# Side-chain swaps in a nanobody against a cupredoxin-like domain

The target is an EfeO-type cupredoxin-like domain-containing protein from the Bacteroidota/Chlorobiota group; the sequence may cover just one domain.

Target sequence: MTPEDGAGHGVTMQDGVQVVEITAGASGYEPGQITLQAGVPARLIFTRTTPSACLEQVMIPDFGIEATDLPMNEPVVIEFTPTEAGTFSFICGMNMQHGTLVVQS

Starting nanobody (VHH): QVQLVESGGGLVQAGGSLRLSCVVSGSIPSLYIMGWYRQAPGKQRELVAAIGSNDITRYVDSVKGRFTISKDNAKKTVYLQMNSLKPEDTADYFCNLEDIYNLDYHVWGQGTQVTVSS

Here is the predicted structure of the unmutated complex.
Amino acid sequence: MTPEDGAGHGVTMQDGVQVVEITAGASGYEPGQITLQAGVPARLIFTRTTPSACLEQVMIPDFGIEATDLPMNEPVVIEFTPTEAGTFSFICGMNMQHGTLVVQS
Amino acid sequence: QVQLVESGGGLVQAGGSLRLSCVVSGSIPSLYIMGWYRQAPGKQRELVAAIGSNDITRYVDSVKGRFTISKDNAKKTVYLQMNSLKPEDTADYFCNLEDIYNLDYHVWGQGTQVTVSS
């Protein structure tokens, strides 16, 4: 049974990497919540579609991803391997837009 | 309705300073970002500095250490202190307000010209 596969615009597996596409748009991040597996390399692909000063950068502090620029309409790849299960955040550069990053064992 | 009026632009020699002001009239959203953008002739408008209702600031690399954004909530005013000005800072400077609940919605001022002579 593969419930929830594809339902949340979710993670796809590509050659052992969990790939997620995220739009930083007029209502914030879409999807606003991502679920990843611990110990599996992740590739988050951000595309900003709105002229927001906040969304011009994204950060994932708990995984050491410092402020990364998101040029308008240009996909930006952030790669890391989440090593511990838990609930974390990805946030815009001014900490006024938030997304949720759930890591499962 | 929200309106933004900039002031403080002018002609200054390289190494000099200017202070820009942006006065807000009307109702400000409870959650917002205000910023200064600039546009030189033939170039795209670019962010210079921003300050959120949460008081977190952001600066583009080219102005870090030289420019300071601040706000005075009682006066409904946002400032840009520009020090150590360089000829490449020459541009029209625009005040902007963005609503956090609709990030495509922006209010713009009419701009104030800053010219830095060498």
């Amino acid at each position: 049974m593969t419930p929830e596969d594809g339902a949340g615009h979710g993670v796809t597996m590509q050659d052992g990497v969990q790939v997620v596409e995220i739009t930083a748009g007029a209502s914030g991040y879409e999807p606003g919540q991502i679920t990843l597996q611990a110990g599996v390399p992740a590739r988050l692909i951000f595309t900003r579609t709105t002229p927001s000063a906040c969304l011009e950068q994204v950060m994932i502090p708990d995984f050491g991803i410092e402020a990364t620029d998101l040029p308008m309409n240009e996909p930006v790849v952030i790669e890391f391997t989440p090593t511990e299960a838990g609930t974390f955040s990805f946030i815009c550069g001014m900490n006024m837009q938030h997304g949720t990053l759930v890591v499962q064992s | 309705q929200v309106q933004l009026v900039e002031s403080g632009g002018g002609l200054v020699q390289a190494g000099g300073s200017l202070r820009l002001s942006c006065v807000v009239s009307g109702s400000i959203p409870s959650l917002y970002i205000m910023g200064w953008y600039r546009q030189a002739p033939g170039k795209q408008r670019e962010l210079v500095a921003a300050i959120g209702s949460n008081d977190i600031t952001r600066y583009v690399d080219s102005v870090k250490g030289r420019f300071t954004i601040s706000k005075d909530n009682a006066k409904k005013t946002v400032y840009l202190q520009m020090n150590s000005l360089k000829p490449e800072d020459t541009a029209d400077y625009f005040c902007n307000l963005e609503d956090i609940y609709n990030l495509d919605y922006h209010v713009w001022g009419q701009g104030t010209q800053v010219t830095v002579s060498s």

The target site is mostly loops, spanning Gly25 to Ser27, Thr49 to Gln57 and Met94 to Met96, with Gln97 on a strand. Numbering runs sequentially along each chain rather than following an antibody scheme. All structures and binding effects here are computed predictions, not measurements.

Every swap is in the binder, and each variant is compared with the parent sequence, the best design up to that point.

## N54L and E98L

Problem: What happens with leucine at both CDR2 position 54 and CDR3 position 98?

Solution: The variant falls far behind in the prediction and cannot be placed reliably on the target. In the parent, binder Asn54 hydrogen-bonds to the backbone of target Met94, and Glu98 to target Ser52 and the Ala53 backbone. Leucine side chains cannot make these bonds, though neither swap is isolated.

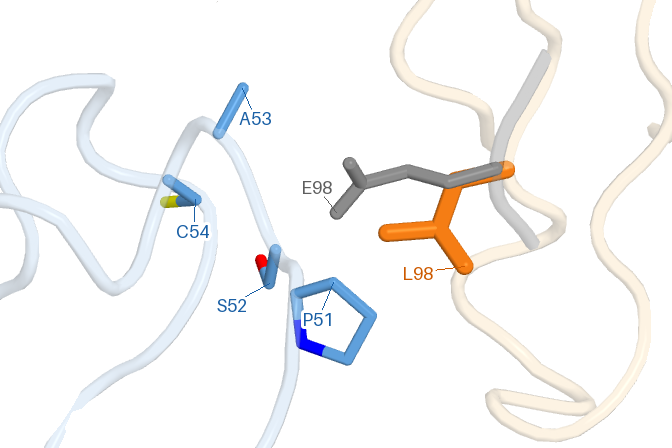
E98L, laid onto the parent's pose, near target Pro51 to Cys54, with the old side chain gray, the new one orange and target residues blue. The close-ups each come from a single predicted structure, whose polar contacts are dashed; only those that persist from model to model count as bonds in the text.

## S53P

Problem: How does proline fare at CDR2 position 53?

Solution: The modelled interface deteriorates. Proline rests against target Met96, which serine only grazed, but binder Leu31 and Ile33 lose Met96, and Ile33 also loses target Cys54. The rigid ring may shift the neighboring loops.

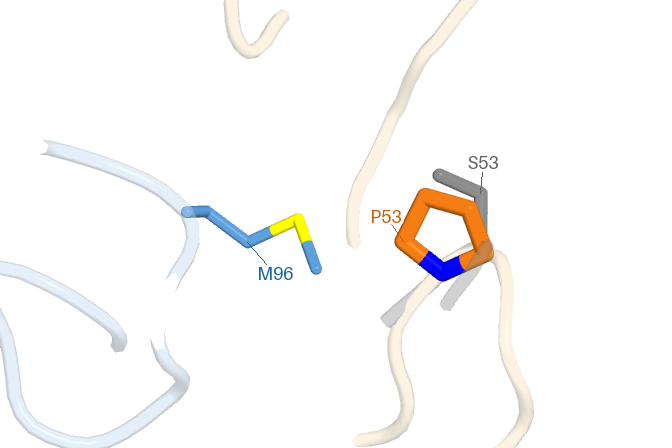
S53P beside target Met96.

## A50G

Problem: Does the methyl group at CDR2 position 50 matter?

Solution: The prediction is essentially unchanged, and the parent sequence stays. Alanine lies against target Met94 while glycine hardly reaches it, so this contact seems dispensable.

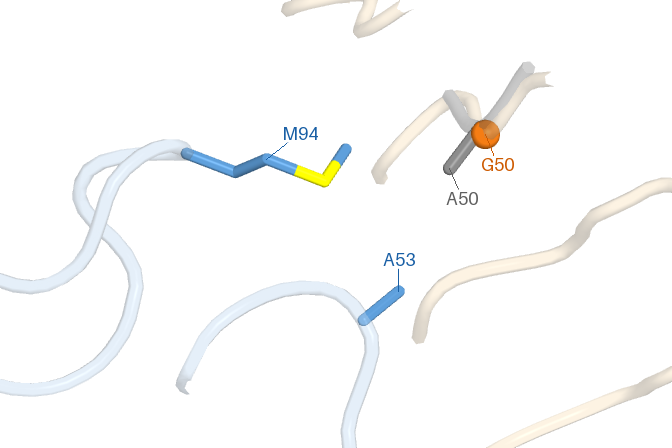
A50G near target Ala53 and Met94.

## I33L

Problem: What follows from replacing Ile33 in CDR1 with its isomer?

Solution: Leucine is predicted to bind worse. Both residues touch target Cys54, Met94 and Met96, so the contacts do not explain the difference.

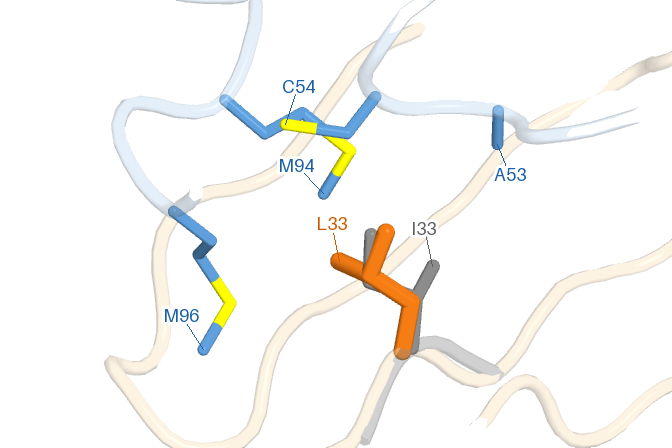
I33L with target Ala53, Cys54, Met94 and Met96.

## I33V

Problem: How does the smaller valine do at the same position?

Solution: It comes out about level in the prediction, and Ile33 is retained. Valine keeps target Met94 but gives up Cys54 and Met96. Since valine and isoleucine branch at the beta carbon and leucine does not, shape may matter more than reach.

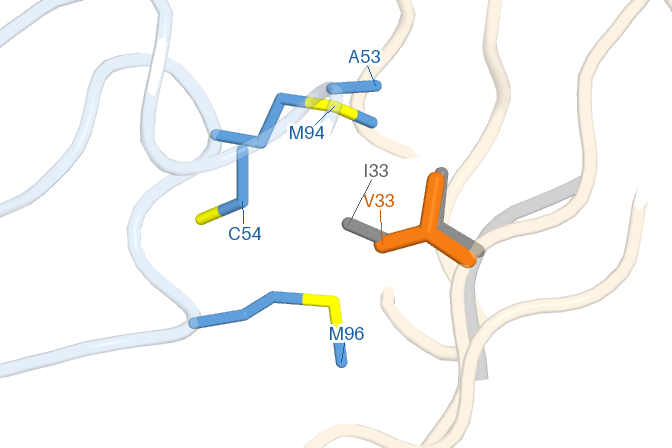
I33V with target Ala53, Cys54, Met94 and Met96.

## N54H and D104I

Problem: What do histidine in CDR2 and isoleucine in CDR3 do together?

Solution: The pair comes out behind in the prediction. Binder His54 has no lasting contact where asparagine held target Met94 and Met96. Ile104 still touches target Ala26 but lacks aspartate's hydrogen bond to Thr50, and binder Leu31 leaves Met96. Either swap could be responsible.

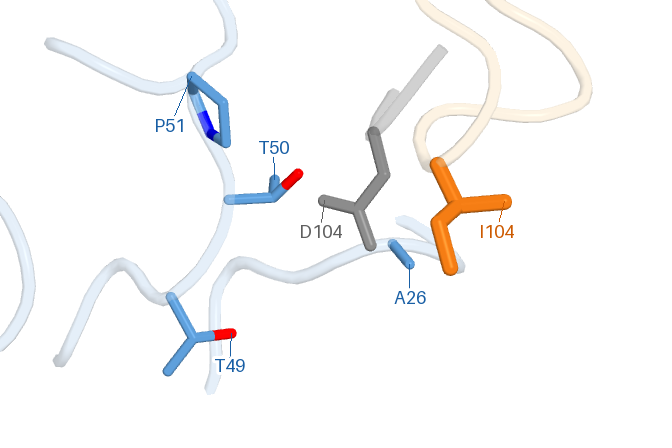
D104I near target Ala26, Thr49, Thr50 and Pro51.

## Y32I and L103W

Problem: What is the effect of isoleucine at CDR1 position 32 with tryptophan at CDR3 position 103?

Solution: The modelled interface improves, and both swaps enter the parent sequence. Binder residue 32 only brushes target Met96 before and after. Trp103 keeps leucine's main-chain hydrogen bonds to target Ala26 and Thr50, extends its packing to Thr50, Cys54 and Met96, and hydrogen-bonds to Gln97. Meanwhile, binder Leu31 loses Met96 and Ile100 loses its backbone bond to Gln97. The broad ring may help, but the credit cannot be divided.

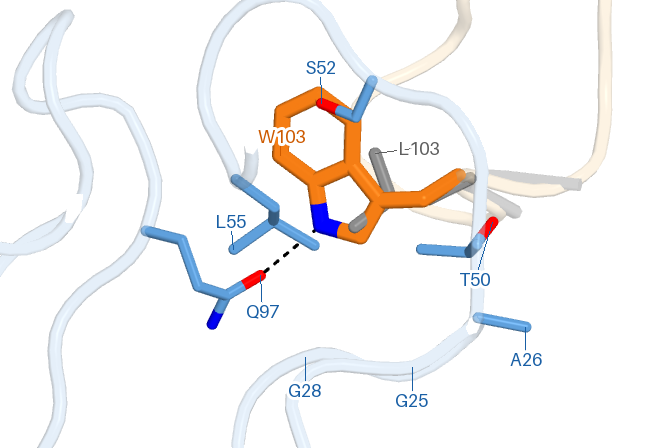
L103W among target Ala26, Thr50, Ser52, Leu55 and Gln97.

## G52Q and E98V

Problem: How does glutamine at CDR2 position 52 combine with valine at CDR3 position 98?

Solution: Predicted binding is much worse, with no dependable placement of the nanobody. Glutamine adds bulk where binder Gly52 skims target Met94 and Met96, while valine removes the carboxylate that bonds to target Ser52 and Ala53. Either might unsettle the complex.

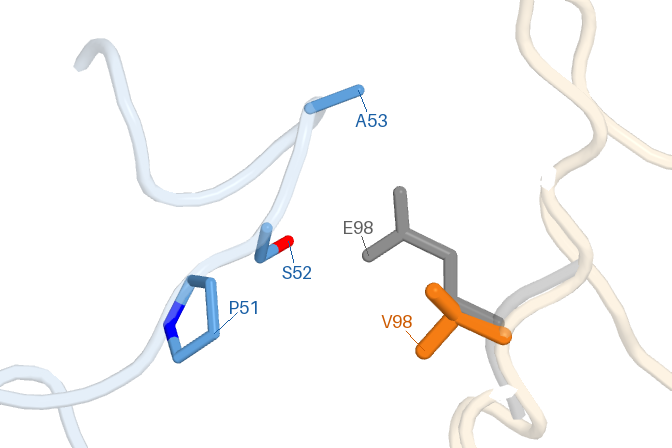
E98V, laid onto the parent's pose, near target Pro51, Ser52 and Ala53.

## N54D

Problem: What happens when the amide at CDR2 position 54 becomes a carboxylate?

Solution: The variant is predicted to bind worse. Asparagine bonds to the backbone of target Met94 and lies against Met96, whereas aspartate scarcely meets either. The likely reason is that a charged carboxylate cannot donate a hydrogen bond to a backbone carbonyl.

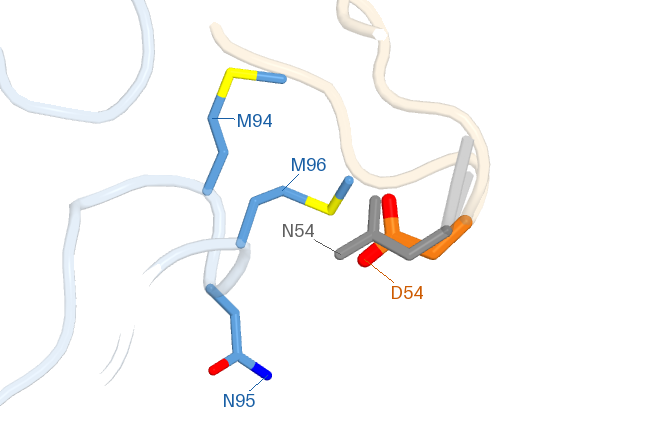
N54D beside target Met94, Asn95 and Met96.

## H106M

Problem: How does methionine compare with histidine at CDR3 position 106?

Solution: The modelled interface deteriorates sharply. Methionine still touches target Pro51 but loses histidine's hydrogen bond to its backbone. Binder Trp103 also loses its main-chain bonds to target Ala26 and Thr50, suggesting that His106 helps position CDR3.

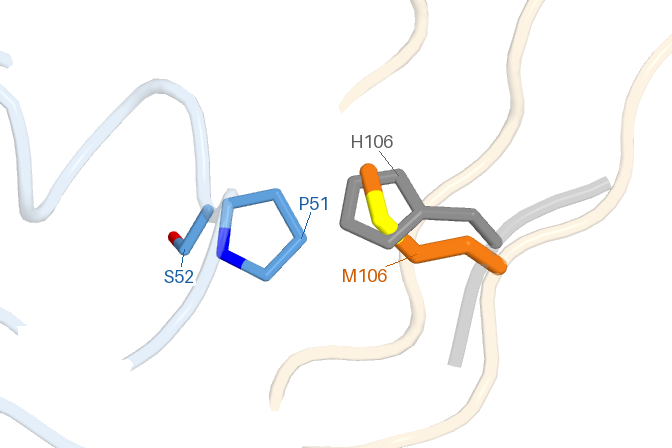
H106M next to target Pro51 and Ser52.

## N54F

Problem: What does an aromatic ring do at CDR2 position 54?

Solution: Phenylalanine lands far behind in the prediction. It replaces asparagine's bond to target Met94 with no persistent contact. Binder Ile33 also loses target Cys54, and Trp103 loses Met96. Even beside methionines, this position appears to need a small hydrogen-bond donor.

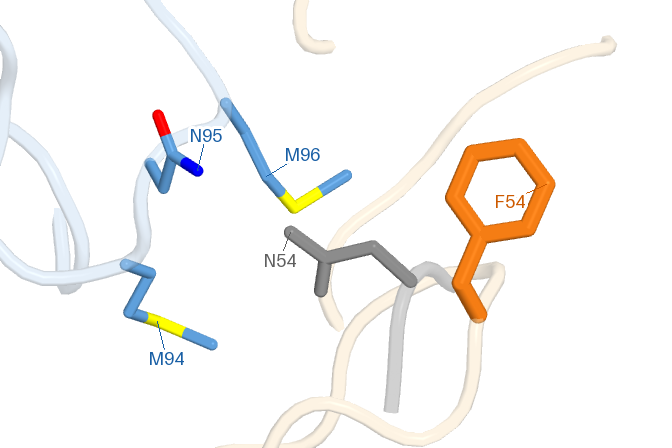
N54F beside target Met94, Asn95 and Met96.

## I100Q

Problem: What follows when Ile100 in CDR3 becomes glutamine?

Solution: The variant is predicted to bind better and becomes the parent sequence. Glutamine preserves isoleucine's contact with target Met96 and adds a hydrogen bond to that residue's backbone. It probably suits the spot by offering both a short hydrocarbon stretch and a polar tip.

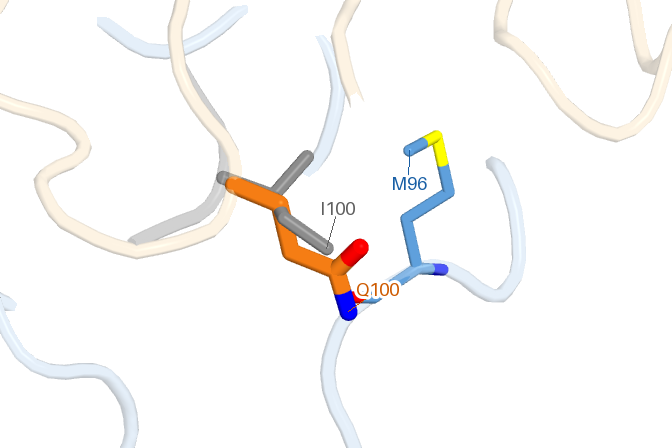
I100Q beside target Met96.

## L31I and N102H

Problem: How do isoleucine at CDR1 position 31 and histidine at CDR3 position 102 fare together?

Solution: They come out far behind in the prediction. Before and after, binder residue 31 only grazes target Met96, and residue 102 only grazes Ala26. The losses lie elsewhere: binder Trp103 lets go of target Thr50, and Arg58 no longer packs against Glu56. An indirect effect on loop shape is plausible, from either swap.

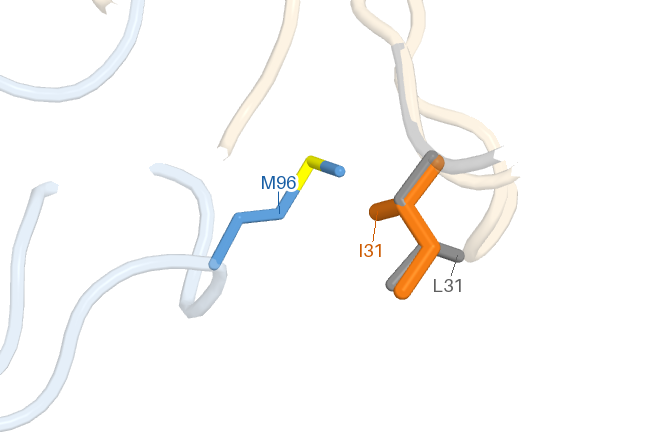
L31I near target Met96.

## N54D with Gln100 in place

Problem: How does aspartate at CDR2 position 54 behave in the current parent sequence?

Solution: Again the modelled interface deteriorates. The bond to target Met94 and the packing against Met96 disappear. Binder Arg58 gains a hydrogen bond to target Gln57 but loses its bond to the Ala53 backbone and its packing against Glu56. The repeat supports the need for a donor at position 54.

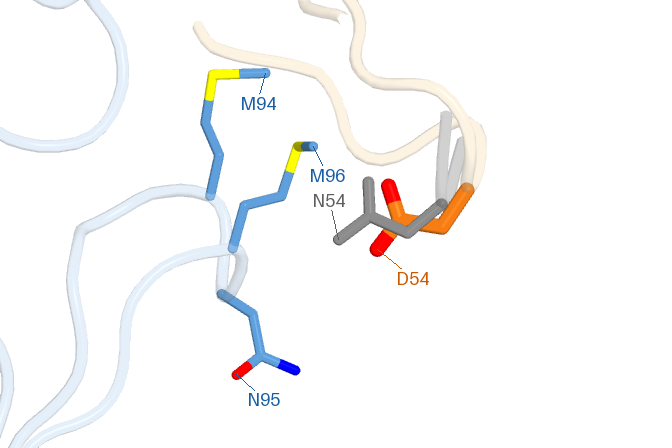
N54D in the current parent, with target Met94, Asn95 and Met96.

## W103T

Problem: What happens when tryptophan at CDR3 position 103 shrinks to threonine?

Solution: Threonine comes out ahead in the prediction and is carried forward. It gives up most of tryptophan's packing and its bond to target Gln97, but keeps the Ser52 contact and the main-chain bonds to Ala26 and Thr50. Its hydroxyl adds bonds to Thr50 and the Ala26 backbone.

Elsewhere, binder Leu31 regains target Met96, Ile33 reaches Ala53, and Gln100 trades its Met96 hydrogen bond for a backbone bond to Gln97. Whatever tryptophan offers over leucine, well-placed polar bonds seem worth more here than bulk.

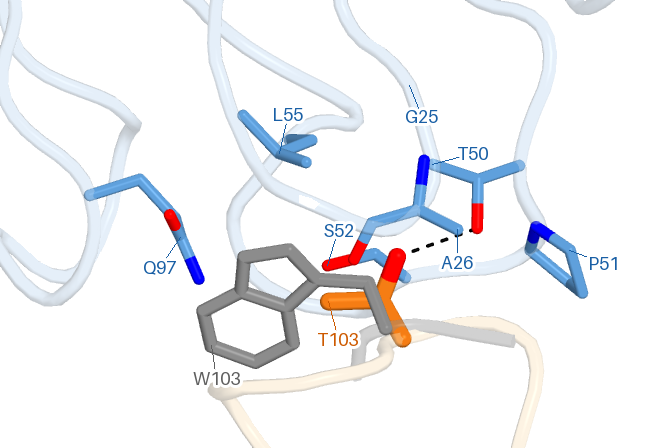
W103T among target Ala26, Thr50, Ser52, Leu55 and Gln97.

## I56V

Problem: Does trimming Ile56 in CDR2 to valine make a difference?

Solution: Predicted binding holds steady, and the parent sequence is kept. Both side chains rest on target Met94, so the extra carbon apparently contributes little.

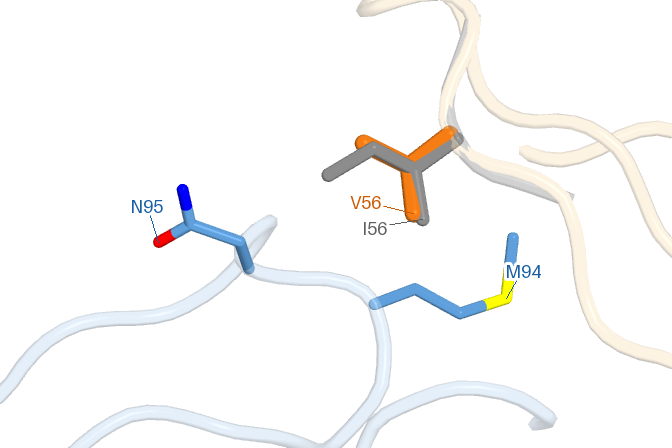
I56V near target Met94 and Asn95.

## I32P and R58N

Problem: What do proline at CDR1 position 32 and asparagine at CDR2 position 58 do together?

Solution: The variant is predicted to bind far worse. Binder Asn58 keeps arginine's contacts with target Ala53 and Met94 but cannot form its salt bridge to Glu56. Pro32 loses a faint contact with target Met96, while binder Leu31 loses Met96 and Ile33 loses Ala53 and Cys54. Binder Thr103 gains contacts with target Gly25 and Thr50. The missing charge, a distorted CDR1 or both may be responsible.

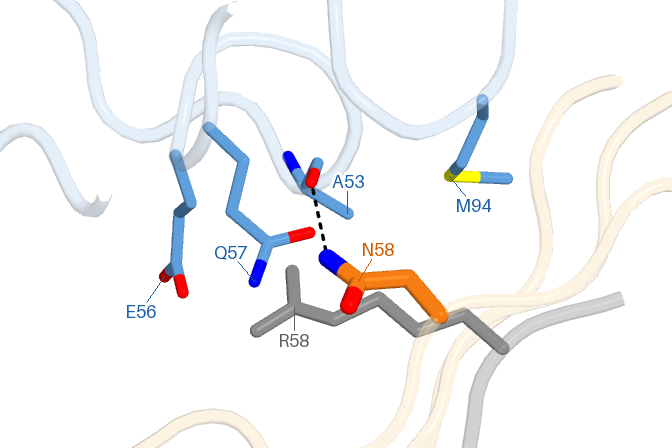
R58N with target Ala53, Glu56, Gln57 and Met94.

## G52E

Problem: How does glutamate fare in place of Gly52 in CDR2?

Solution: The modelled interface deteriorates greatly. Glutamate presses against target Met94 and Met96, which glycine only skimmed, but binder Asn54 loses its hold on both, and Ile33 loses target Ala53. Together with the earlier glutamine variant, this suggests there is little room for a long side chain.

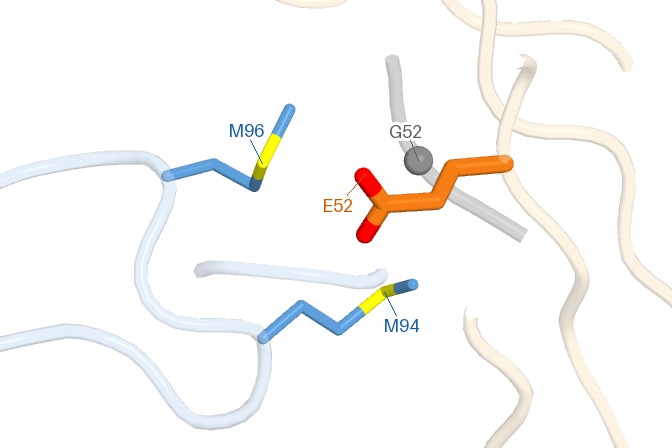
G52E against target Met94 and Met96.

## D104P

Problem: What does proline do at CDR3 position 104?

Solution: It drops far behind in the prediction. Proline still touches target Ala26 but lacks aspartate's hydrogen bond to Thr50. Neighboring binder Thr103 gains packing against Ala26 yet loses its main-chain bond there and its bonds to Thr50, probably because proline reshapes the loop.

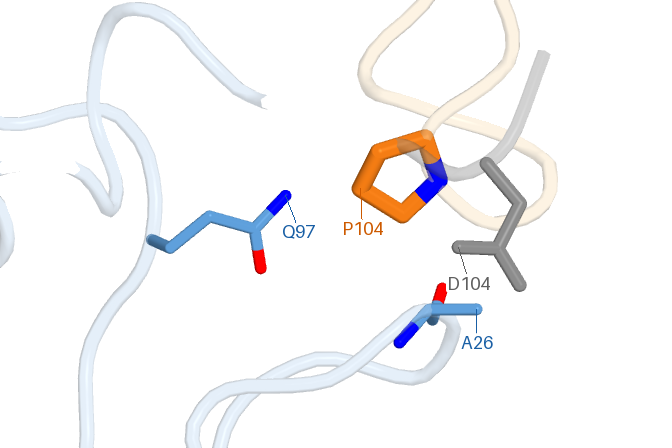
D104P, with the parent laid onto the new pose, near target Ala26 and Gln97.

## The resulting design

The best design carries Y32I, I100Q and L103T, the last reached by way of tryptophan. It is predicted to bind far better than the starting nanobody, and its interface is modelled with confidence.

Final sequence: QVQLVESGGGLVQAGGSLRLSCVVSGSIPSLIIMGWYRQAPGKQRELVAAIGSNDITRYVDSVKGRFTISKDNAKKTVYLQMNSLKPEDTADYFCNLEDQYNTDYHVWGQGTQVTVSS

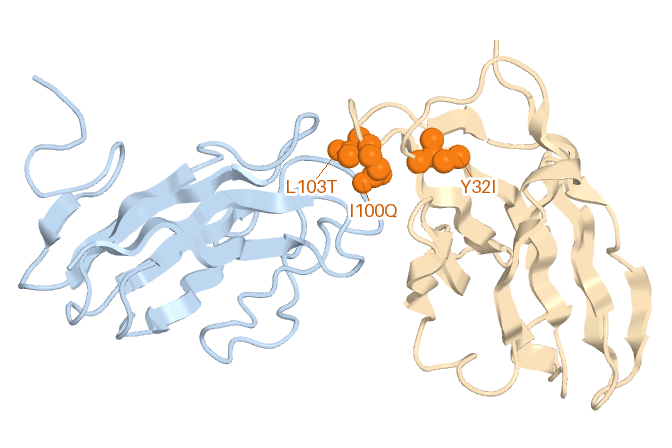
The final complex, with the target pale blue, the binder pale orange and side chains that differ from the start as orange spheres.

## What the predictions favor against this target

Around target Met94 and Met96, the predictions favor compact hydrophobic side chains: isoleucine or valine at binder positions 33 and 56, and alanine or glycine at 50. Polar partners belong here too, with Asn54 bonding to the target backbone and Gln100 touching Met96 while bonding to Gln97.

At target Ala26 and Thr50 to Ala53, they favor a CDR3 rich in hydrogen bonds, with a small hydroxyl side chain at binder position 103 and histidine at 106. Asp104 and Glu98 also bond here, and binder Arg58 supplies a positive charge opposite target Glu56. All three appear worth keeping, although Glu98 and Arg58 are changed only in paired swaps.

The predictions disfavor long side chains at binder position 52, replacements for Asn54, leucine at 33, and proline at 53 or 104. A new contact seems to offer little when it displaces the packing or hydrogen bonds of its neighbors.